Biochemist: The target is a NusG-like N-terminal domain-containing protein from Planctomycetaceae: MPILKKEVDLNPANLFDEEGPLSTDEGQWWALYTRSRREKELMRRLTSKHVAFYSPIIEHQHRSPNGRLRTSYLPLFSNYVFLWGNENDRHAALTTGCVSRDLEVTEPEGLVRDLIQIRELIELGTDLTPESRIEPGSKVRVKSGMLTGRVGIVIERRGQRRLLVSVDFLQQGASVELTPCDLELLDG

The starting binder is a nanobody: QVQLQESGGGLVQAGGSLKLSCTASGLTFSTYAMGWFRQIARKKREFVASISAITGYTNYLDSVKGRFIISRDDAKNTLYLQMNSLKPEDTAVYYCAAAPFLKHYTLAQAYEYWGQGTQVTVSS

Co-folded model of the target and the binder:
């Protein structure tokens, strides 16, 4: 079944790839905090204005009480849209009326790596759980299995180990089930 | 601590060849995507080549495709760049870089660790 009603969450499609706008190094990052339930409208307007952005949307599948498989789409970071561009691009976003706050990102390379890791986790098709708080825990790199190469914090939810991957700027992240695998403990 | 150390640079005549090496320590090398970047004075760092972790898929800057070969030896924690048919425009400082991902990237911002660089000079 095709994914229904999923908004474009990344613009341009090659934002993190070769020939994308980040390769020019002629912009900066802002975290835009939207007014209630305006994320999708903002992203549509930014797309039409050719302004670069990313706001990860995750897929959640569950069965309804009648047994039908249902798909829903959630913003991973409620109310946040990350904008990359210049002051004109920021101004264009603010004039939409969808933004209540904008925050300049002062450590942009760390943000880029965090967002890349989040995007890669989403592309793996793993079941991700939003995490609104970052817990202390063992920092690891996964050495085997489907999550090989991922870095995160080992946490526990309802008796299951999970790998917590965070966006440091937000102090928020996502977790994924951590099945038995080889781990490298990172001194942090 | 993570360290990347390049070697193999030098002076070479146009049309000649050089092989660069980059040794890595302090990381599980086999799980990092690796790349080579180069920089001419007062210009921005330019992507040259990258190689994915595990699968070994490669990508190249168009102007070096067919002349340069990136490879890795995970047993030796070493990244290589074989540079053939060198041209004066290949003159630059060459940097080894490591990204905390399996997939390779052309964006410098994706790379967390960087070497000190090795000079390659191609005379006409």
């Amino acid at each position: 079944m095709p994914i229904l009603k999923k908004e474009v969450d990344l613009n341009p499609a090659n934002l993190f790839d070769e020939e994308g706008p980040l390769s020019t190094d002629e912009g900066q990052w802002w975290a835009l905090y939207t007014r209630s339930r305006r994320e999708k409208e903002l992203m549509r307007r930014l797309t039409s204005k050719h302004v670069a952005f990313y706001s990860p949307i995750i897929e959640h599948q569950h069965r309804s009480p009648n047994g039908r498989l249902r798909t829903s789409y959630l913003p991973l970071f409620s109310n946040y849209v990350f904008l990359w561009g210049n002051e004109n691009d920021r101004h264009a976003a603010l004039t939409t009326g969808c933004v209540s706050r904008d925050l300049e990102v002062t450590e942009p390379e760390g943000l880029v790596r965090d967002l890349i890791q989040i995007r890669e986790l989403i592309e793996l098709g793993t079941d991700l759980t939003p995490e609104s708080r970052i817990e202390p825990g063992s920092k690891v790199r996964v050495k085997s299995g489907m999550l090989t190469g991922r870095v995160g914090i080992v946490i526990e939810r309802r008796g299951q180990r999970r790998l917590l991957v965070s966006v440091d700027f937000l102090q928020q992240g996502a977790s994924v089930e951590l099945t038995p695998c080889d781990l490298e403990l990172l001194d942090g | 601590q993570v360290q990347l150390q390049e070697s193999g640079g030098g002076l070479v005549q146009a049309g000649g060849s050089l092989k660069l090496s980059c040794t890595a320590s302090g990381l599980t090398f086999s799980t990092y995507a690796m790349g080579w970047f180069r920089q001419i004075a007062r210009k921005k760092r330019e992507f040259v080549a990258s190689i994915s972790a595990i699968t070994g898929y490669t990508n190249y800057l168009d102007s070096v495709k067919g002349r340069f070969i990136i490879s890795r030896d995970d047993a030796k924690n070493t990244l290589y760049l074989q540079m053939n048919s060198l041209k004066p425009e290949d003159t630059a400082v060459y940097y080894c870089a490591a990204a905390p991902f399996l997939k390779h990237y052309t964006l410098a911002q994706a790379y967390e660790y960087w070497g000190q660089g090795t000079q390659v000079t191609v005379s006409s």

Where do they meet?

Structural biologist: Every structure and binding effect here is a prediction from computed interfaces, with nothing measured. Numbering runs sequentially along each chain. The nanobody's CDR3 lies against the target's helical stretch from Glu109 to Glu120 and its segment from Phe16 to Ser23, while CDR1 meets target strand residues Arg141 and Glu184. Each step mutates the best design so far, the reference, and is compared with it.

Biochemist: Binder Pro100 rests against target Arg113. What does P100V do?

Structural biologist: It is predicted to be severely damaging. The variant has no reliable placement on the target, so I can only infer that proline's restricted backbone helps shape CDR3.

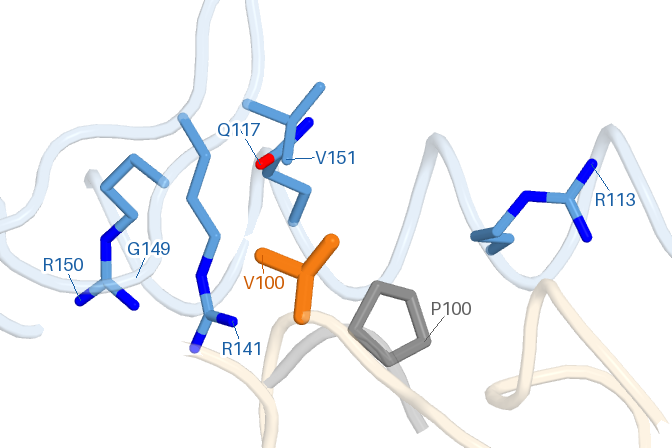
P100V near target Arg113 and Arg141, with the old side chain gray, the new one orange and target residues blue. In every panel, a dashed line is a polar contact in that particular model; only those that persist from model to model count as bonds in the text.

Biochemist: And L102M, where the binder's leucine touches target Thr148?

Structural biologist: Predicted affinity decreases sharply, and no convincing complex emerges. Methionine is also hydrophobic, but its longer, more flexible side chain may support the loop less well.

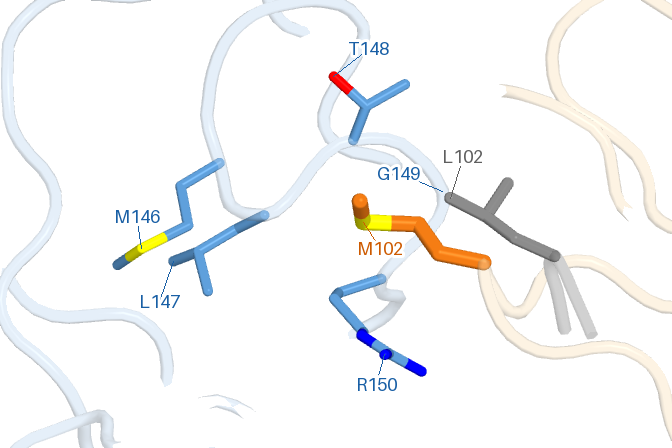
L102M beside target Thr148 and Gly149.

Biochemist: Binder Gln109 contacts target Glu109 and Val112, hydrogen-bonds to the backbone of Leu22, and bonds to Arg113 through its own backbone. How does Q109R fare?

Structural biologist: The mutation is predicted to be highly damaging, leaving the binding geometry uncertain. Despite the acidic neighbor, arginine may be too long or too charged to lie against target Val112.

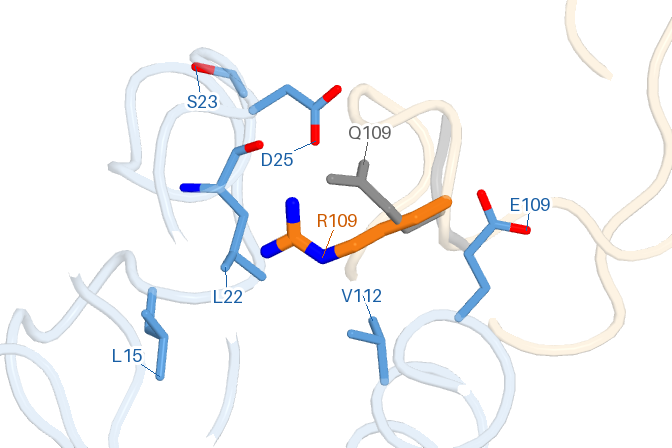
Q109R among target Leu22, Glu109 and Val112.

Biochemist: Binder Phe101 lies across target Arg113, Ile116, Gln117 and Glu120. What about F101V?

Structural biologist: Predicted affinity decreases greatly. The new contacts cannot be assigned, but valine probably covers too little of the helix that the flat ring spans.

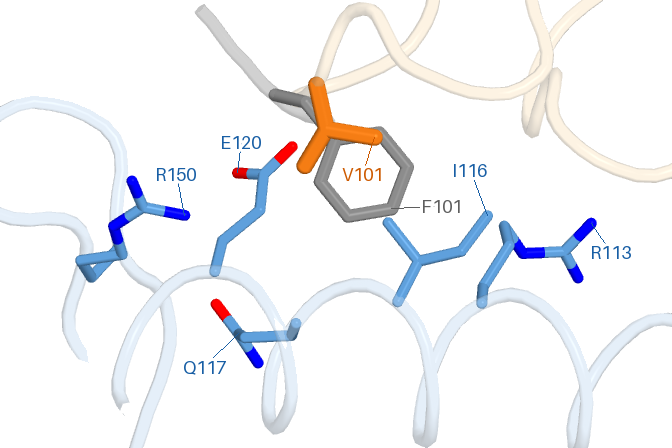
F101V facing target Arg113, Ile116, Gln117 and Glu120.

Biochemist: And F101W, against that same patch?

Structural biologist: That too is predicted to be very damaging, with no dependable pose. Tryptophan keeps an aromatic face but adds bulk, so the two mutations together suggest a need for phenylalanine's particular size and shape.

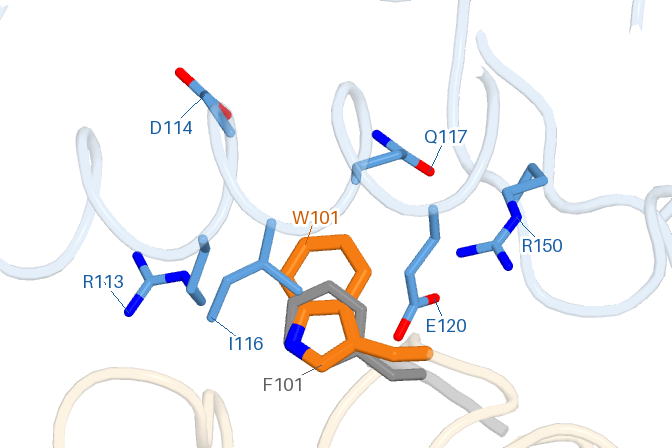
F101W facing target Arg113, Ile116 and Gln117.

Biochemist: In CDR1, Tyr32 leans on target Arg141. What happens with Y32F?

Structural biologist: Predicted affinity decreases, so tyrosine stays. The new ring still meets Arg141, and the contacts do not explain the loss. The hydroxyl may simply suit these polar surroundings.

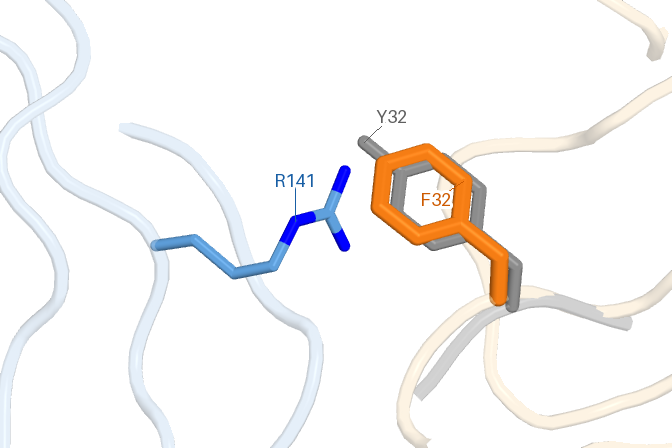
Y32F beside target Arg141.

Biochemist: What does L102I do to the binder's contact with target Thr148?

Structural biologist: It is predicted to be strongly damaging, and the nanobody's placement becomes unreliable. Isoleucine only moves the branch closer to the backbone. Taken with methionine, this suggests that shape matters here beyond hydrophobicity.

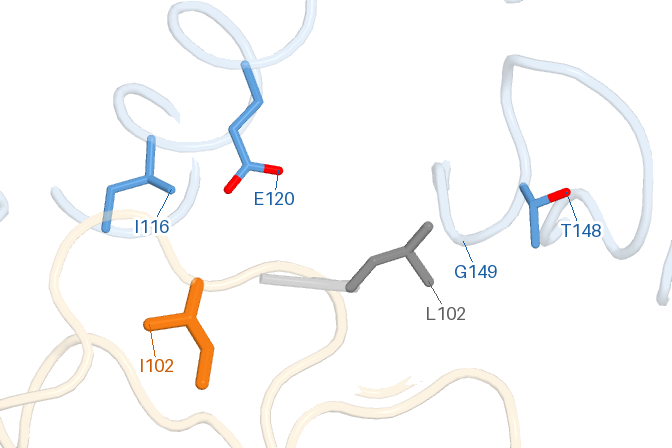
L102I near target Thr148 and Gly149.

Biochemist: Q109L replaces the binder glutamine that touches target Leu22, Glu109, Val112 and Arg113. What follows?

Structural biologist: Predicted affinity increases, and this becomes the reference. Leucine gives up the hydrogen bond to Leu22 but keeps the packing against Glu109 and Val112 and the backbone bond to Arg113. A compact nonpolar side chain plausibly suits the valine better than either glutamine or arginine does.

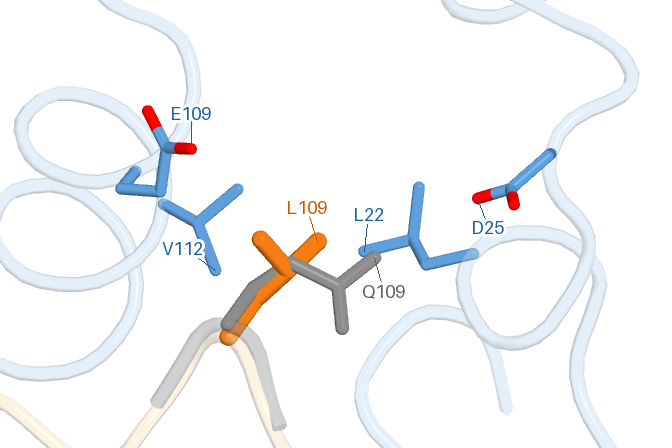
Q109L among target Leu22, Glu109 and Val112.

Biochemist: With Leu109 in the binder, how about P100R, at the proline against target Arg113?

Structural biologist: Predicted affinity decreases steeply, and the model settles on no trustworthy arrangement. As with valine, losing the proline ring may disturb the loop, and a positive charge near target Arg113 and Arg141 could add repulsion.

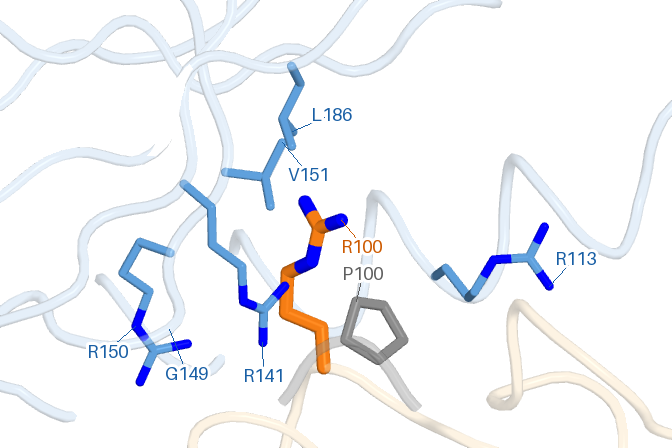
P100R near target Arg113 and Arg141.

Biochemist: Binder Leu107 sits against target Phe16, Leu22 and Ser23. What does L107F bring?

Structural biologist: It is predicted to be advantageous and joins Q109L in the reference. Phenylalanine keeps Leu22 and Ser23 and trades Phe16 for Ile116, so the larger ring may bridge the two parts of the site. Elsewhere, binder Lys44 gains a hydrogen bond to the backbone of target Asp25, binder Asn59 gains one to target Glu19, and binder Tyr105 now touches target Asp17.

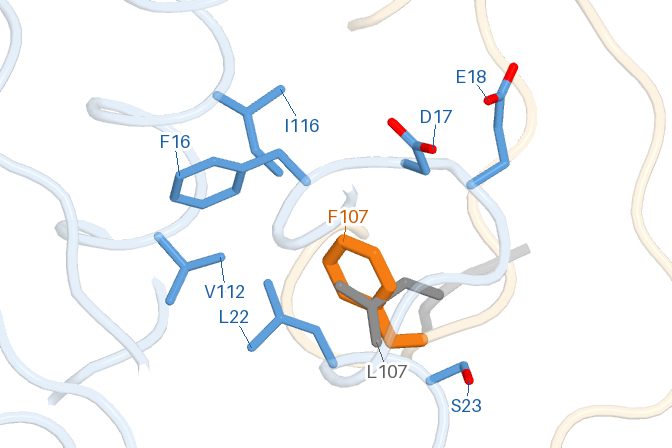
L107F among target Phe16, Leu22, Ser23 and Ile116.

Biochemist: The backbone of binder Tyr111 hydrogen-bonds to target Arg113. What is the effect of Y111R?

Structural biologist: It is predicted to be severely damaging, with no credible bound structure. A backbone contact does not make a side chain dispensable: the tyrosine may brace CDR3, or the new charge may repel Arg113.

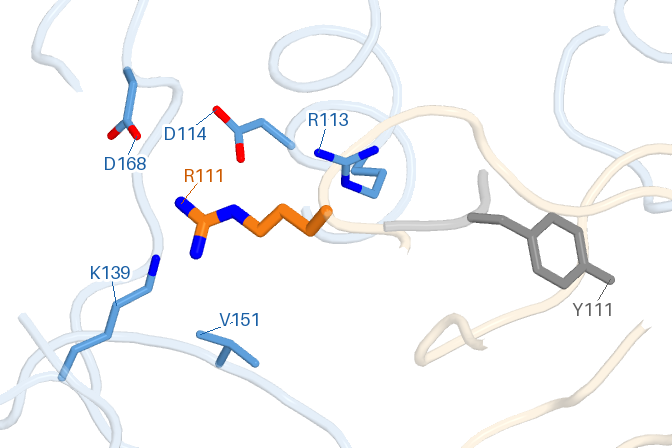
Y111R near target Arg113 and Asp114.

Biochemist: Binder Thr106 hydrogen-bonds to the backbone of target Glu18 through both its side chain and its backbone, and touches Glu19. What about T106R?

Structural biologist: Predicted affinity decreases a great deal, and the interface is no longer well defined. Arginine complements the glutamates in charge, but probably cannot reproduce the close hydrogen bonding of a short hydroxyl side chain.

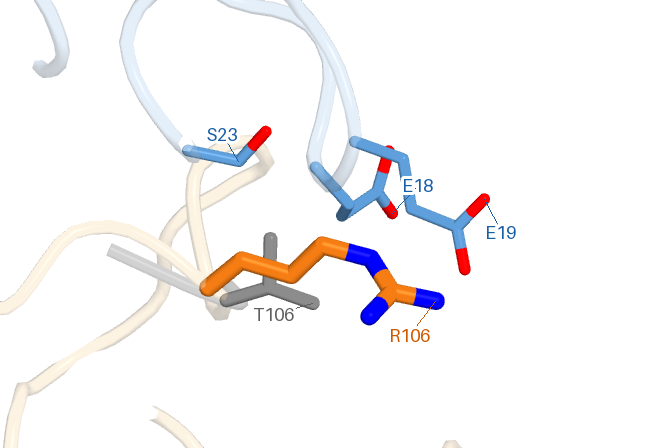
T106R beside target Glu18 and Glu19.

Biochemist: Binder Glu112 lies against target Arg113. How does E112L compare?

Structural biologist: It is predicted to be tolerated, with essentially no change, and the reference keeps glutamate. Leucine contacts the same arginine, suggesting that the negative charge is not essential.

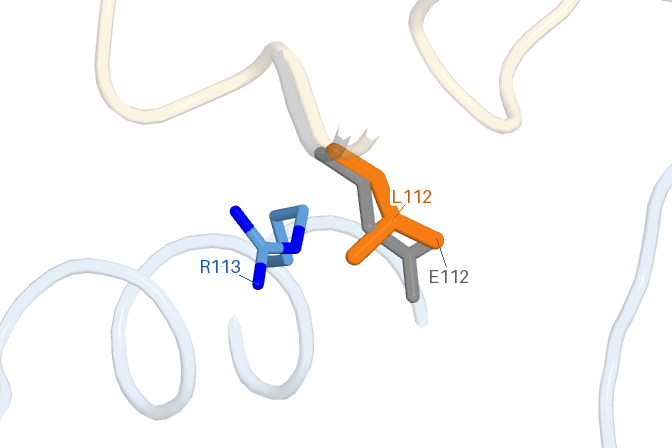
E112L beside target Arg113.

Biochemist: Binder His104 only grazes target Glu18. What comes of H104P?

Structural biologist: Predicted affinity increases, and the mutation is carried forward. Proline settles against Glu18, binder Asn59 switches its hydrogen bond from target Glu19 to Glu18, and binder Leu102 loses contact with target Thr148. Proline may hold the loop in a shape that fits this surface.

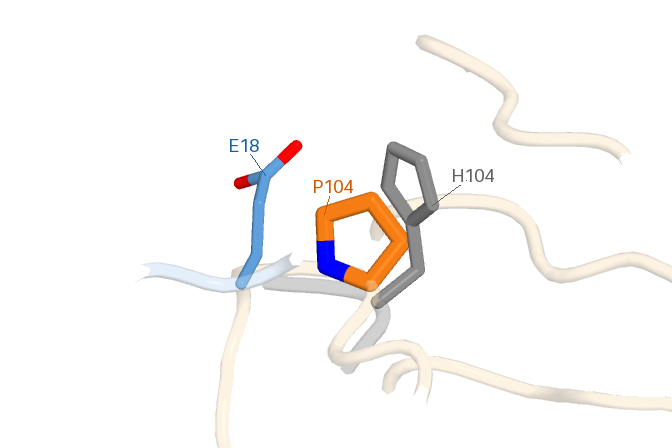
H104P beside target Glu18.

Biochemist: Binder Phe107 now touches target Leu22, Ser23 and Ile116. What does the reversal F107L do in this background?

Structural biologist: It is predicted to be damaging, so phenylalanine remains. Leucine contacts target Phe16, Asp17, Leu22 and Ser23 but misses Ile116. Binder Asn59 loses its contacts with target Glu18 and Glu19, and binder Lys44 shifts its hydrogen bond from the backbone of target Asp25 to that of Ser23. This supports the idea that reaching Ile116 matters.

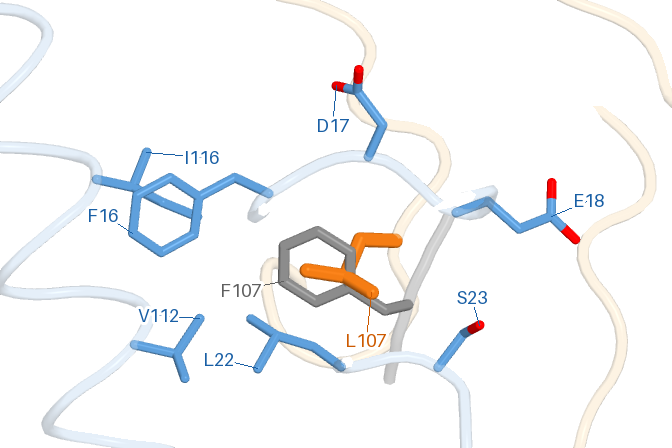
F107L among target Phe16, Leu22, Ser23 and Ile116.

Biochemist: And P104V, replacing the binder proline that rests on target Glu18?

Structural biologist: Predicted affinity decreases, and the reference keeps proline. Valine makes no persistent target contact. Binder Leu102 regains target Thr148 and binder Phe107 picks up target Phe16, but binder Asn59 parts from target Glu19, and binder Tyr105 from target Asp17 and Glu18. Proline seems to seat CDR3 against this acidic loop better than valine or histidine.

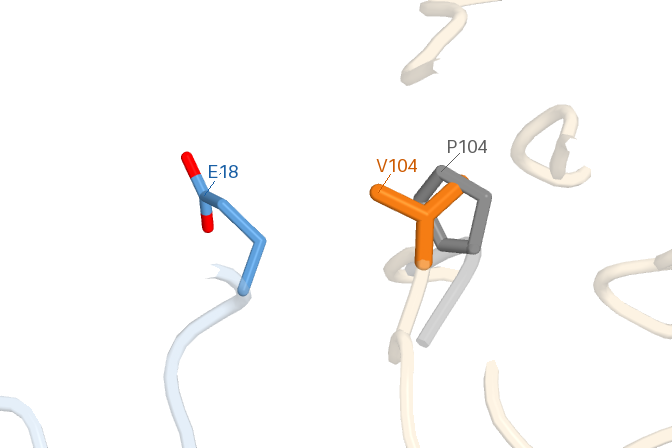
P104V beside target Glu18.

Biochemist: Which design comes out best overall?

Structural biologist: The one carrying H104P+L107F+Q109L. Its predicted affinity increases greatly over the start, and its interface is modelled with confidence. Its sequence is: QVQLQESGGGLVQAGGSLKLSCTASGLTFSTYAMGWFRQIARKKREFVASISAITGYTNYLDSVKGRFIISRDDAKNTLYLQMNSLKPEDTAVYYCAAAPFLKPYTFALAYEYWGQGTQVTVSS

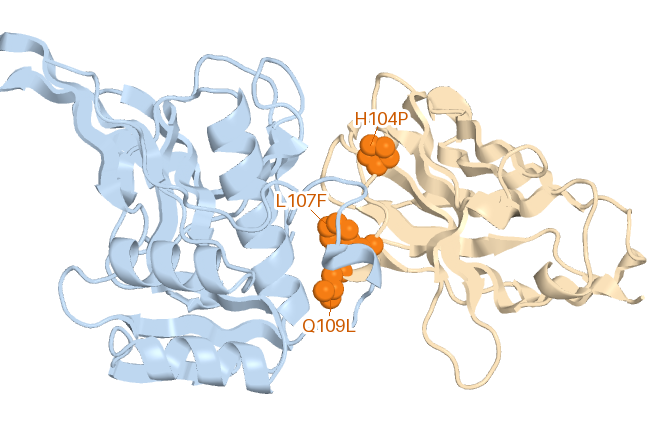
The final complex, with the target pale blue, the binder pale orange and the mutated side chains as orange spheres.

Biochemist: So what does this target want from a binder?

Structural biologist: The predictions favor a CDR3 that lays well-fitted nonpolar side chains along the target's helix: Phe101 on target Arg113, Ile116 and Gln117, Leu109 on target Glu109 and Val112, and Phe107 linking target Ile116 to Leu22 and Ser23. They also favor binder Pro100, Leu102, Pro104 and Tyr111, possibly for shaping the loop.

Polar contacts surround that core. Binder Thr106 and Asn59 hydrogen-bond to target Glu18, and binder Tyr105 to target Glu120, while binder Lys103 forms a salt bridge with target Glu123. In CDR1, Thr31 and Tyr32 engage target Arg141, and Thr28 bonds to target Glu184. Of these polar binder residues, only Thr106 and Tyr32 are probed by mutation.

The predictions argue against arginine at binder positions 100, 106, 109 and 111, even where target glutamates are close. They also discourage resizing Phe101, swapping Leu102 for similar hydrophobic residues, or removing the hydroxyl of Tyr32. Binder position 112 accepts glutamate or leucine, but elsewhere side-chain shape appears to count for more than simple charge matching.